Tuning a Helical Minibinder Against a Crotonase-Family Protein

The starting design was a 65-residue minibinder that rested its second and third helices against a crotonase/enoyl-CoA hydratase family protein from Gammaproteobacteria. All structures and changes in binding described here were predicted, not measured.

Target sequence: MTYSLENSIAILRFDDGKANAVSHAFIDQMMDGLDKAEQEAGAVVVLGREGMFSAGFDLKEIQKGPEAAASLVGRGAAMMHRMFSYPMPLVAGSTGHAIAAGAFMLLASDTRVGASGDFRIGLNETAISMVLPVFGFELARTRLSKRHQTAAVIQAQLFPPEEARDAGFLDHVVDADKVEATCIEAATTLAELPTQVYGAQKRKLRENPLARMAADLN

Starting binder: MKRYTEEEAYELFDRLAKKYNSGEELTEEEEDTLSDIYDNAVIYYGLNSLAKETLKLMRKIYSKR

Binder helix 2 ran from the target's Lys18 and Lys60, past Leu59 and Ile128, to His97 and Ile99. Helix 3 lay along the target's Ala127 to Ser129 and its helical stretch from Leu59 to Lys64. Each candidate carried three binder mutations and was compared with the current lead, initially this design. Below, the residues being replaced are the binder's, and their partners are the target's.

1. K52Y, L55K and R59L altered helix 3, where Lys52 touched Ile128 and Ser129, Leu55 packed against Leu59, Gln63 and Ile128, and Arg59 hydrogen-bonded to Gln63. This form was predicted to perform far worse than the lead. The tyrosine found no steady partner, the leucine still touched Gln63, and the lysine traded packing for hydrogen bonds. Putting a charge between greasy side chains was probably costly.

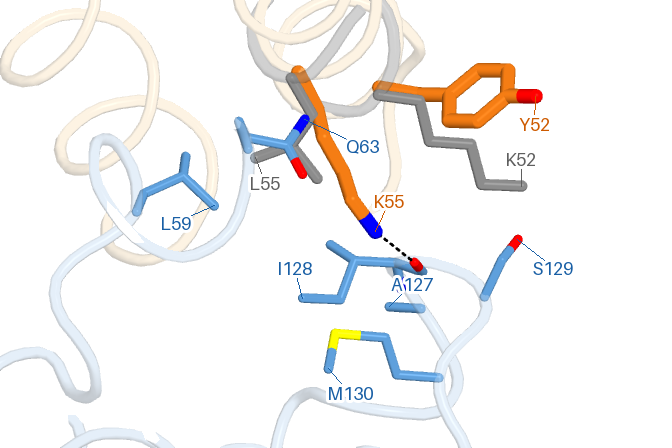
L55K and K52Y beside target Leu59, Gln63 and Ile128, with old side chains gray, new ones orange and target residues blue. Here and below, any dashes link polar atoms that lie close in one sampled model; the text goes by what most predictions agree on, which may be fewer bonds.

2. R3W, Y38A and Y62E replaced a loop arginine paired with Asp118, a helix 2 tyrosine touching Leu59, Ile128 and Asn124, and a helix 3 tyrosine lying on Lys60, Gln63 and Lys64. The binder was expected to bind far less tightly. No reliable pose emerged, plausibly because two large packing surfaces vanished together.

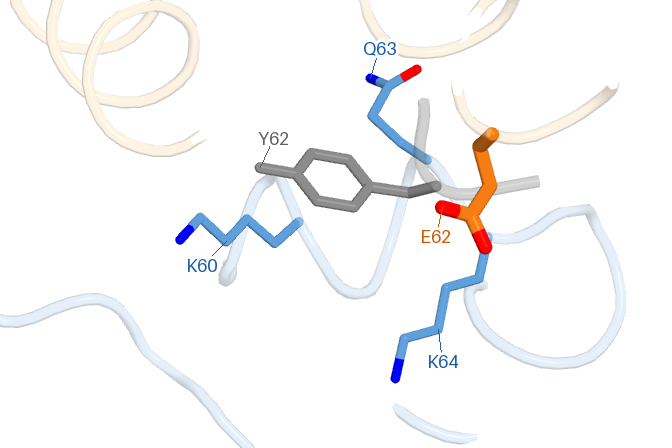
Y62E beside target Lys60, Gln63 and Lys64.

3. E31D, Y44F and L55W changed the helix 2 residues that bridged to Lys60 and hydrogen-bonded to His97, along with the leucine on Leu59 and Ile128. The predicted effect on binding was unfavorable. The shorter aspartate hardly reached Lys60, while phenylalanine kept only the packing on His97. Tryptophan shifted to target Ile62, Gln63 and Met130, suggesting it was too bulky for the leucine's place.

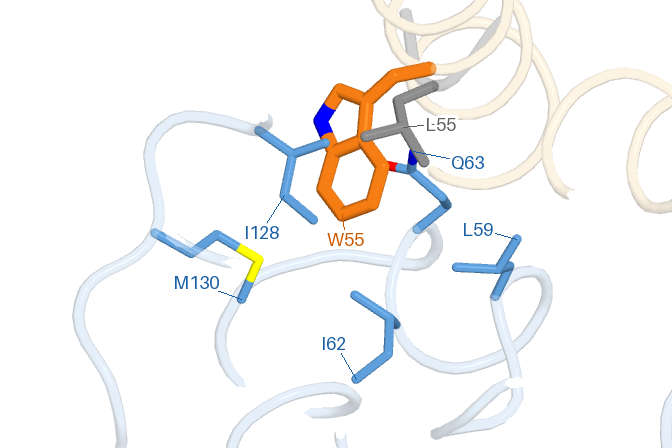
L55W among target Leu59, Ile62, Gln63, Ile128 and Met130.

4. M1Y, I43W and Y44L replaced the terminal methionine on target Met52, the helix 2 isoleucine on His97, Ile99 and Arg120, and the tyrosine on His97. In the model, this form performed far worse than the lead. Both new aromatics gained partners, but the leucine lost steady contact and binder Tyr38 left Ile128. The larger residues may have disturbed the central packing.

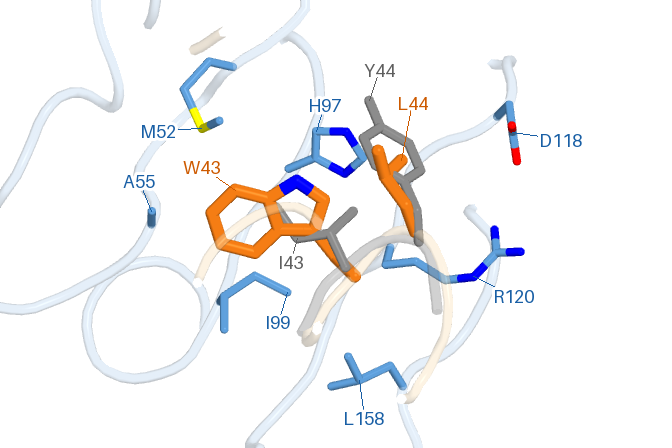
I43W and Y44L near target Met52, His97, Ile99 and Arg120.

5. Y44R, L55E and S63Q changed the His97 partner, the leucine on Leu59 and Ile128, and a helix 3 serine that grazed Gln63 and Lys64. Much weaker binding was expected. The binder had no dependable placement, perhaps because burying glutamate on a hydrophobic patch means stripping away its water.

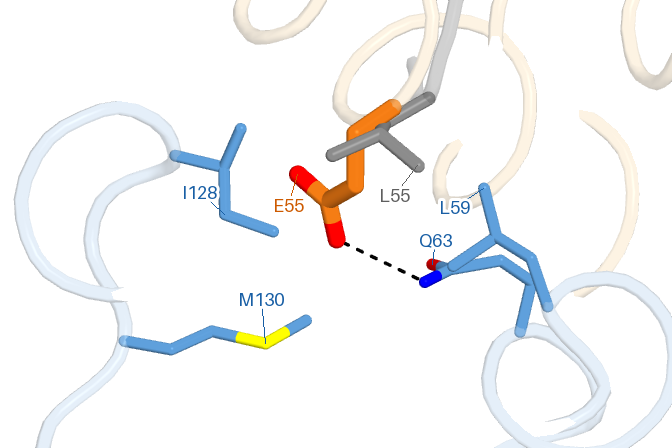
L55E beside target Leu59, Gln63 and Ile128.

6. Y44L, L55V and Y62T shrank three residues that packed on His97, on Leu59 and Ile128, and on Lys60, Gln63 and Lys64, respectively. The computed effect was strongly unfavorable. The pose became uncertain. Valine and threonine have short reach and suit helices poorly, and either property could have contributed.

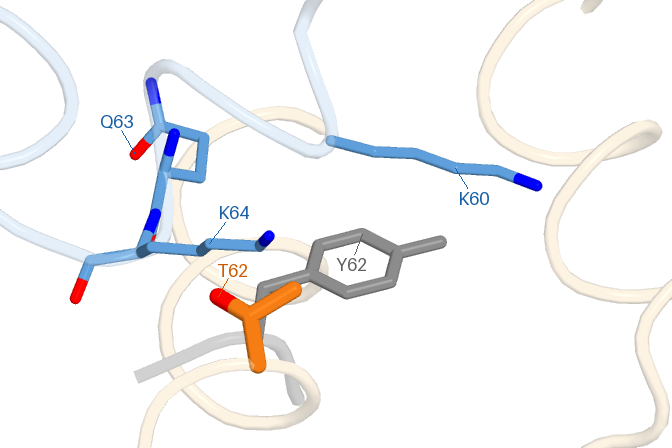
Y62T, laid onto the earlier design's pose, beside target Lys60, Gln63 and Lys64.

7. Y44Q, N48H and K52Y replaced the His97 partner, the helix 3 asparagine on Ala127, and the lysine on Ile128 and Ser129. This form was predicted to perform worse than the lead. Histidine preserved the Ala127 contact, but neither other newcomer held a partner. Glutamine, like leucine earlier, seemed a poor substitute for a flat ring against His97.

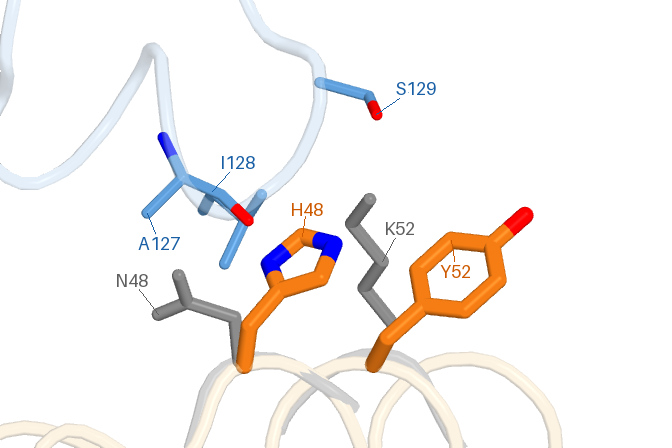
K52Y and N48H beside target Ala127, Ile128 and Ser129.

8. L47D, K52M and R59H changed a loop leucine with no steady contact, the lysine on Ile128 and Ser129, and the arginine bonded to Gln63. The binder was expected to bind more tightly, and it became the current lead with all three mutations. Methionine packed on Ile128, histidine hydrogen-bonded to the Gln63 backbone, and aspartate stayed clear of the target. An uncharged, flexible chain plausibly suited Ile128 better than lysine, although no mutation was tested alone.

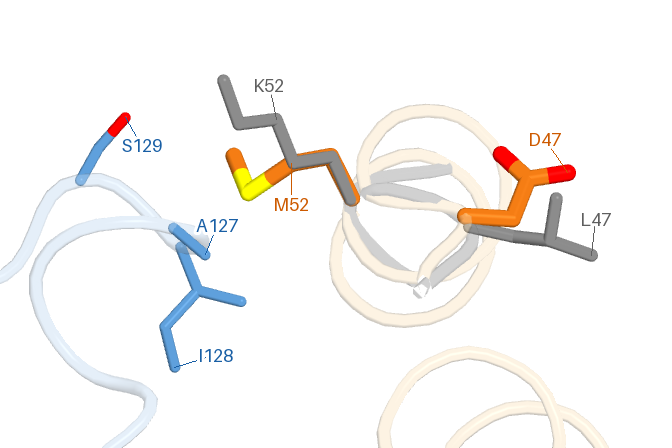
K52M and L47D near target Ala127, Ile128 and Ser129.

9. E31F, V42I and R65E replaced the glutamate bridging to Lys60, the helix 2 valine on Asn124, and a terminal arginine with no steady partner. The predicted effect was strongly unfavorable. Isoleucine retained the Asn124 contact, and glutamate remained unengaged. Phenylalanine packed on Lys60 while binder Glu28 took over the salt bridge, apparently without making up for the original pairing.

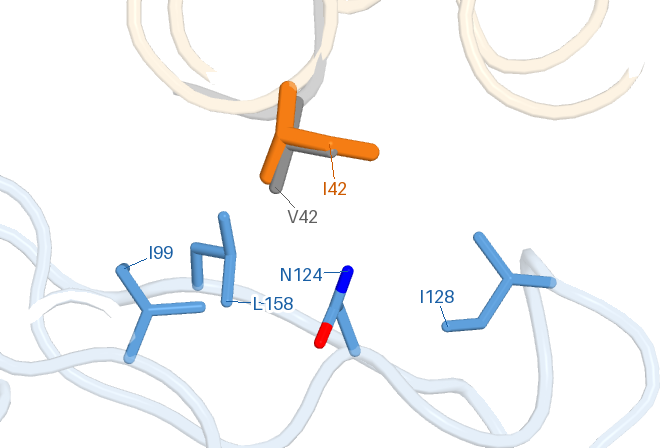
V42I near target Ile99, Asn124 and Ile128.

10. E31Q, Y44F and M52F altered the partners of Lys60, His97 and Ile128, respectively. This form performed worse than the lead in the prediction. Glutamine only grazed Lys60, and the ring at 44 stayed on His97, but the ring at 52 left Ile128 and merely brushed Ser129. Losing both the charge pair and the Ile128 packing offered a likely explanation.

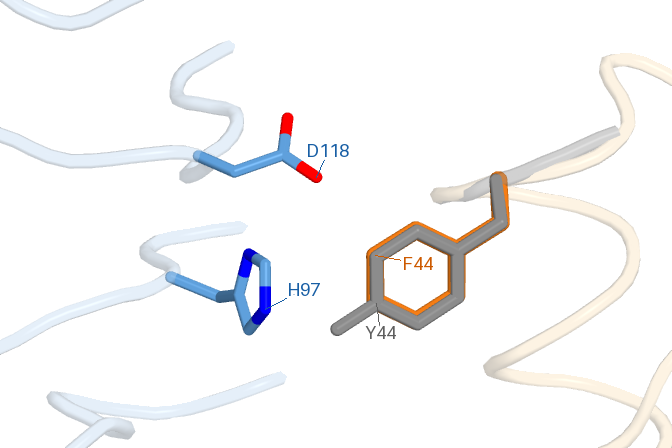
Y44F near target His97 and Asp118.

11. E7K, I43M and M52L changed a helix 1 glutamate without target contacts, the isoleucine on His97, Ile99 and Arg120, and the methionine on Ile128. The binder was expected to bind about as tightly, so the lead stood. Lysine made no steady contact, the new methionine touched target Met52, Ala55, His97 and Ile99, and leucine held Ile128. Both packing sites appeared to tolerate another aliphatic chain.

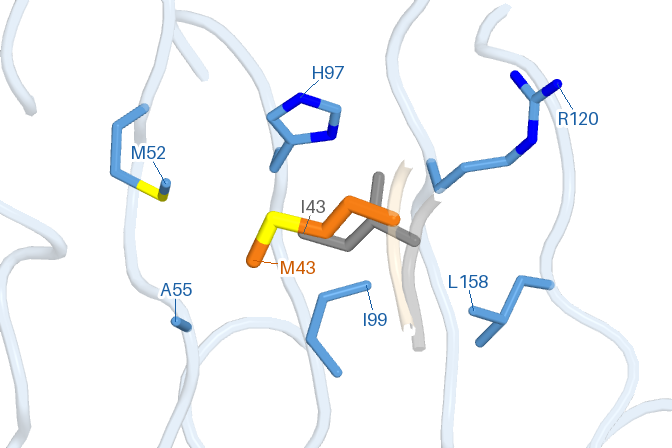
I43M among target Met52, Ala55, His97 and Ile99.

12. R3N, Y44F and H59R replaced the arginine bridging to Asp118 and the residues hydrogen-bonded to His97 and the Gln63 backbone. The computed effect was essentially null, and the lead was kept. Asparagine found no partner, phenylalanine packed on His97, and arginine bonded to Gln63. Unless gains and losses canceled, the Asp118 bridge and the tyrosine hydroxyl mattered little.

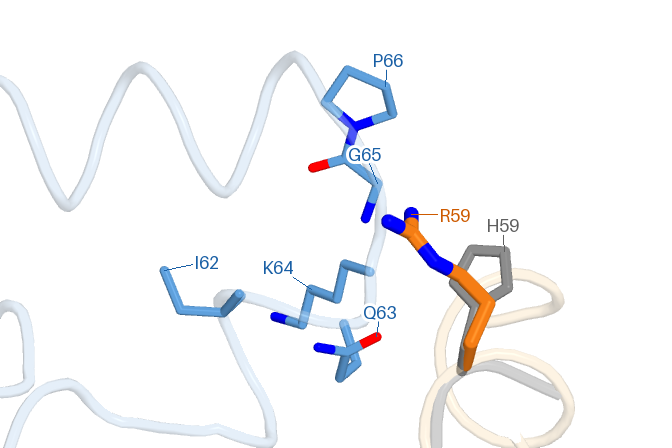
H59R beside target Gln63 and Lys64.

13. S35V, Y62M and R65Q changed an unengaged helix 2 serine, the tyrosine on Lys60, Gln63 and Lys64, and the free terminal arginine. This form was predicted to outperform the lead and replaced it, carrying all three mutations forward. Methionine kept the tyrosine's partners, glutamine stayed free, and both the new valine and binder Glu31 packed on Lys60. Covering that lysine's hydrocarbon stem may have outweighed lost contacts with Asp118 and Arg120.

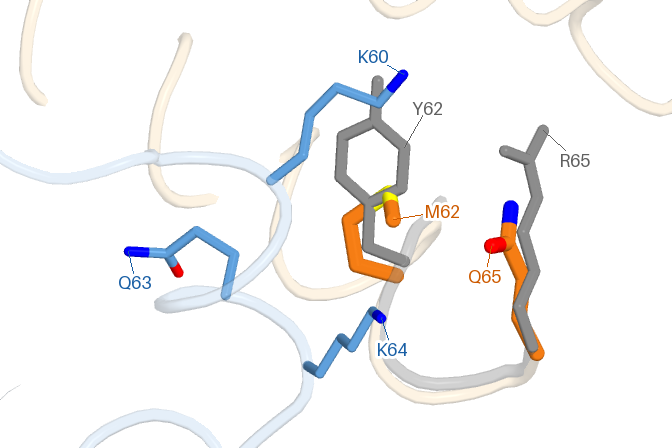
Y62M and R65Q near target Lys60, Gln63 and Lys64.

14. E28D, M52Y and M62Q replaced a helix 2 glutamate grazing Lys60, the methionine on Ile128, and the methionine on Lys60, Gln63 and Lys64. The binder was expected to bind far less tightly. All three kept their partners, and tyrosine added Ser129, so these contacts did not explain the drop. Glutamine's polarity may have counted, as may the loss of binder Met1's backbone bond to Lys18 and of Glu31's packing on Lys60.

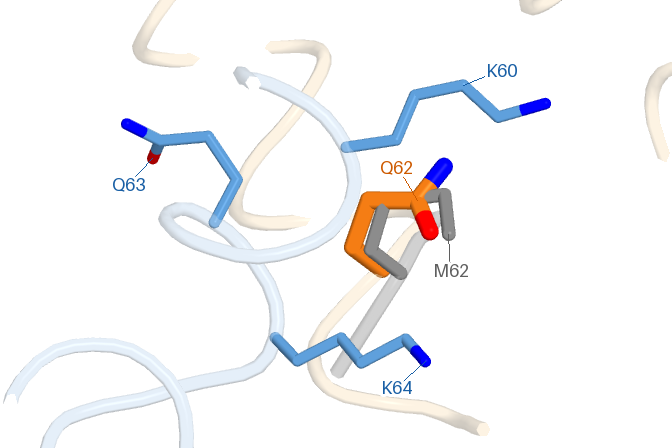
M62Q beside target Lys60, Gln63 and Lys64.

15. D32Q, Y38E and L55P changed the helix 2 aspartate bridging to Lys18 and Lys60 and both residues packed on Leu59 and Ile128. The predicted effect was strongly unfavorable. No trustworthy pose resulted. Charge pairing and hydrophobic cover were removed together, and proline probably also disrupted helix 3.

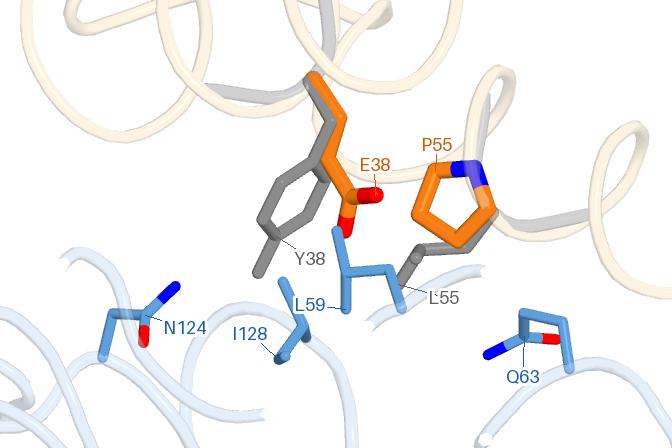
Y38E and L55P, laid onto the earlier design's pose, near target Leu59, Asn124 and Ile128.

16. E28R, E31S and D32L replaced three helix 2 acids, the first near Lys60, the second paired with it, and the third paired with both Lys18 and Lys60. As modeled, this form performed far worse than the lead. Its placement was uncertain, likely because a positive charge now faced the lysines where three negative ones had been.

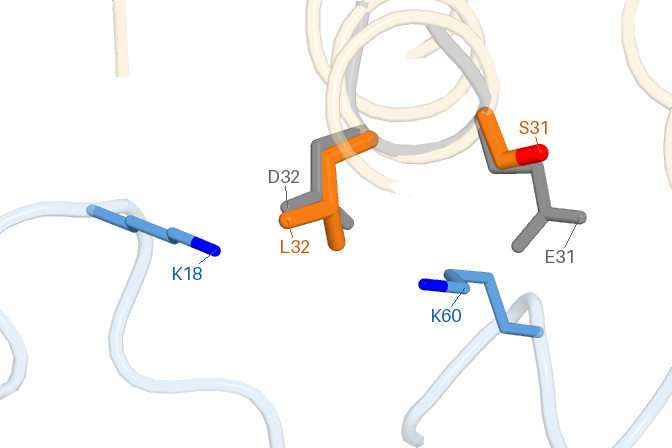
D32L and E31S, laid onto the earlier design's pose, beside target Lys18 and Lys60.

17. E28D, V42G and N48F altered the glutamate near Lys60, the valine on Asn124 and the asparagine on Ala127. Much weaker binding was expected. The model gave no convincing pose. Glycine may have loosened helix 2, or phenylalanine may have crowded the target's Ala127.

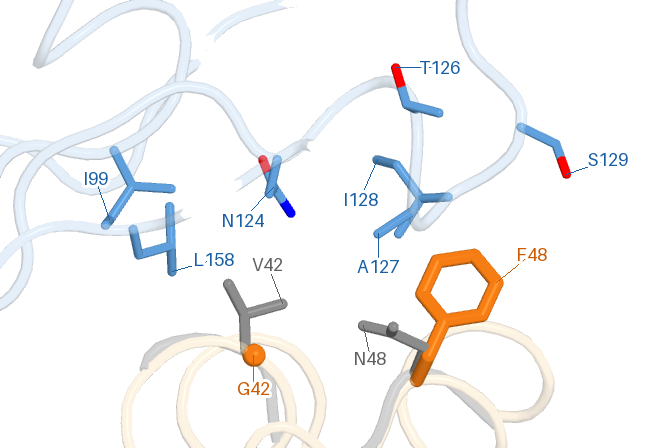
N48F and V42G, laid onto the earlier design's pose, near target Asn124, Ala127 and Ile128.

18. M1Y, Y38F and V42Q changed the methionine on target Met52, whose backbone bonded to Gly17 and Lys18, and the two residues touching Asn124. The computed effect was strongly unfavorable. Tyrosine stayed on target Met52 without those backbone bonds. Phenylalanine kept Leu59 and Ile128 but lost the Asn124 hydrogen bond, and a new one from glutamine seemingly failed to compensate.

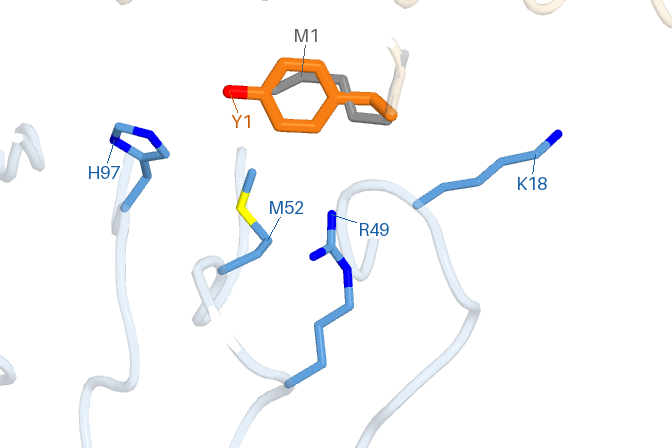
M1Y near target Lys18, Met52 and His97.

Candidate 13 was the best design overall. With S35V, L47D, K52M, R59H, Y62M and R65Q, it was predicted to bind far better than the start, through a confidently modeled interface.

Final binder: MKRYTEEEAYELFDRLAKKYNSGEELTEEEEDTLVDIYDNAVIYYGDNSLAMETLKLMHKIMSKQ

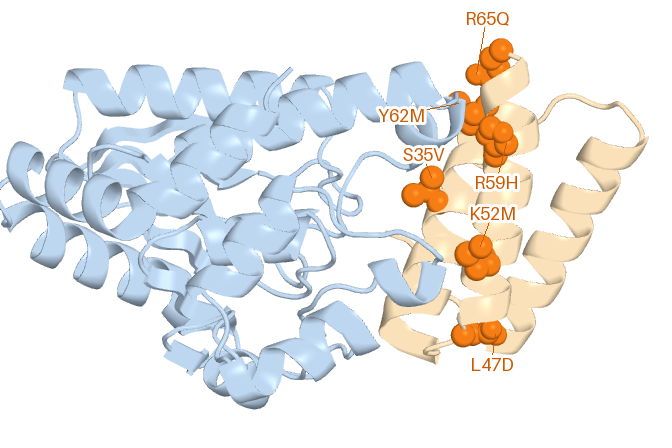
The final complex, with the target pale blue, the binder pale orange and side chains that differ from the start as orange spheres.

Because mutations came in groups, preferences at single positions remain inferences. The predictions favor binder Tyr38 and Leu55 covering target Leu59 and Ile128, assisted by methionine or leucine at 52. They favor Glu31 and Asp32 facing the target's lysines, with Val35 and Met62 packed along Lys60. Elsewhere they favor an aliphatic chain at 43 on target His97 and Ile99, an aromatic ring at 44 on His97, valine at 42 on Asn124, and histidine or arginine at 59 bonding to Gln63. They argue against removing the acids, placing charges at 38 or 55, using aromatics at 52 or small or polar replacements at 62, and putting proline or glycine in the contacting helices.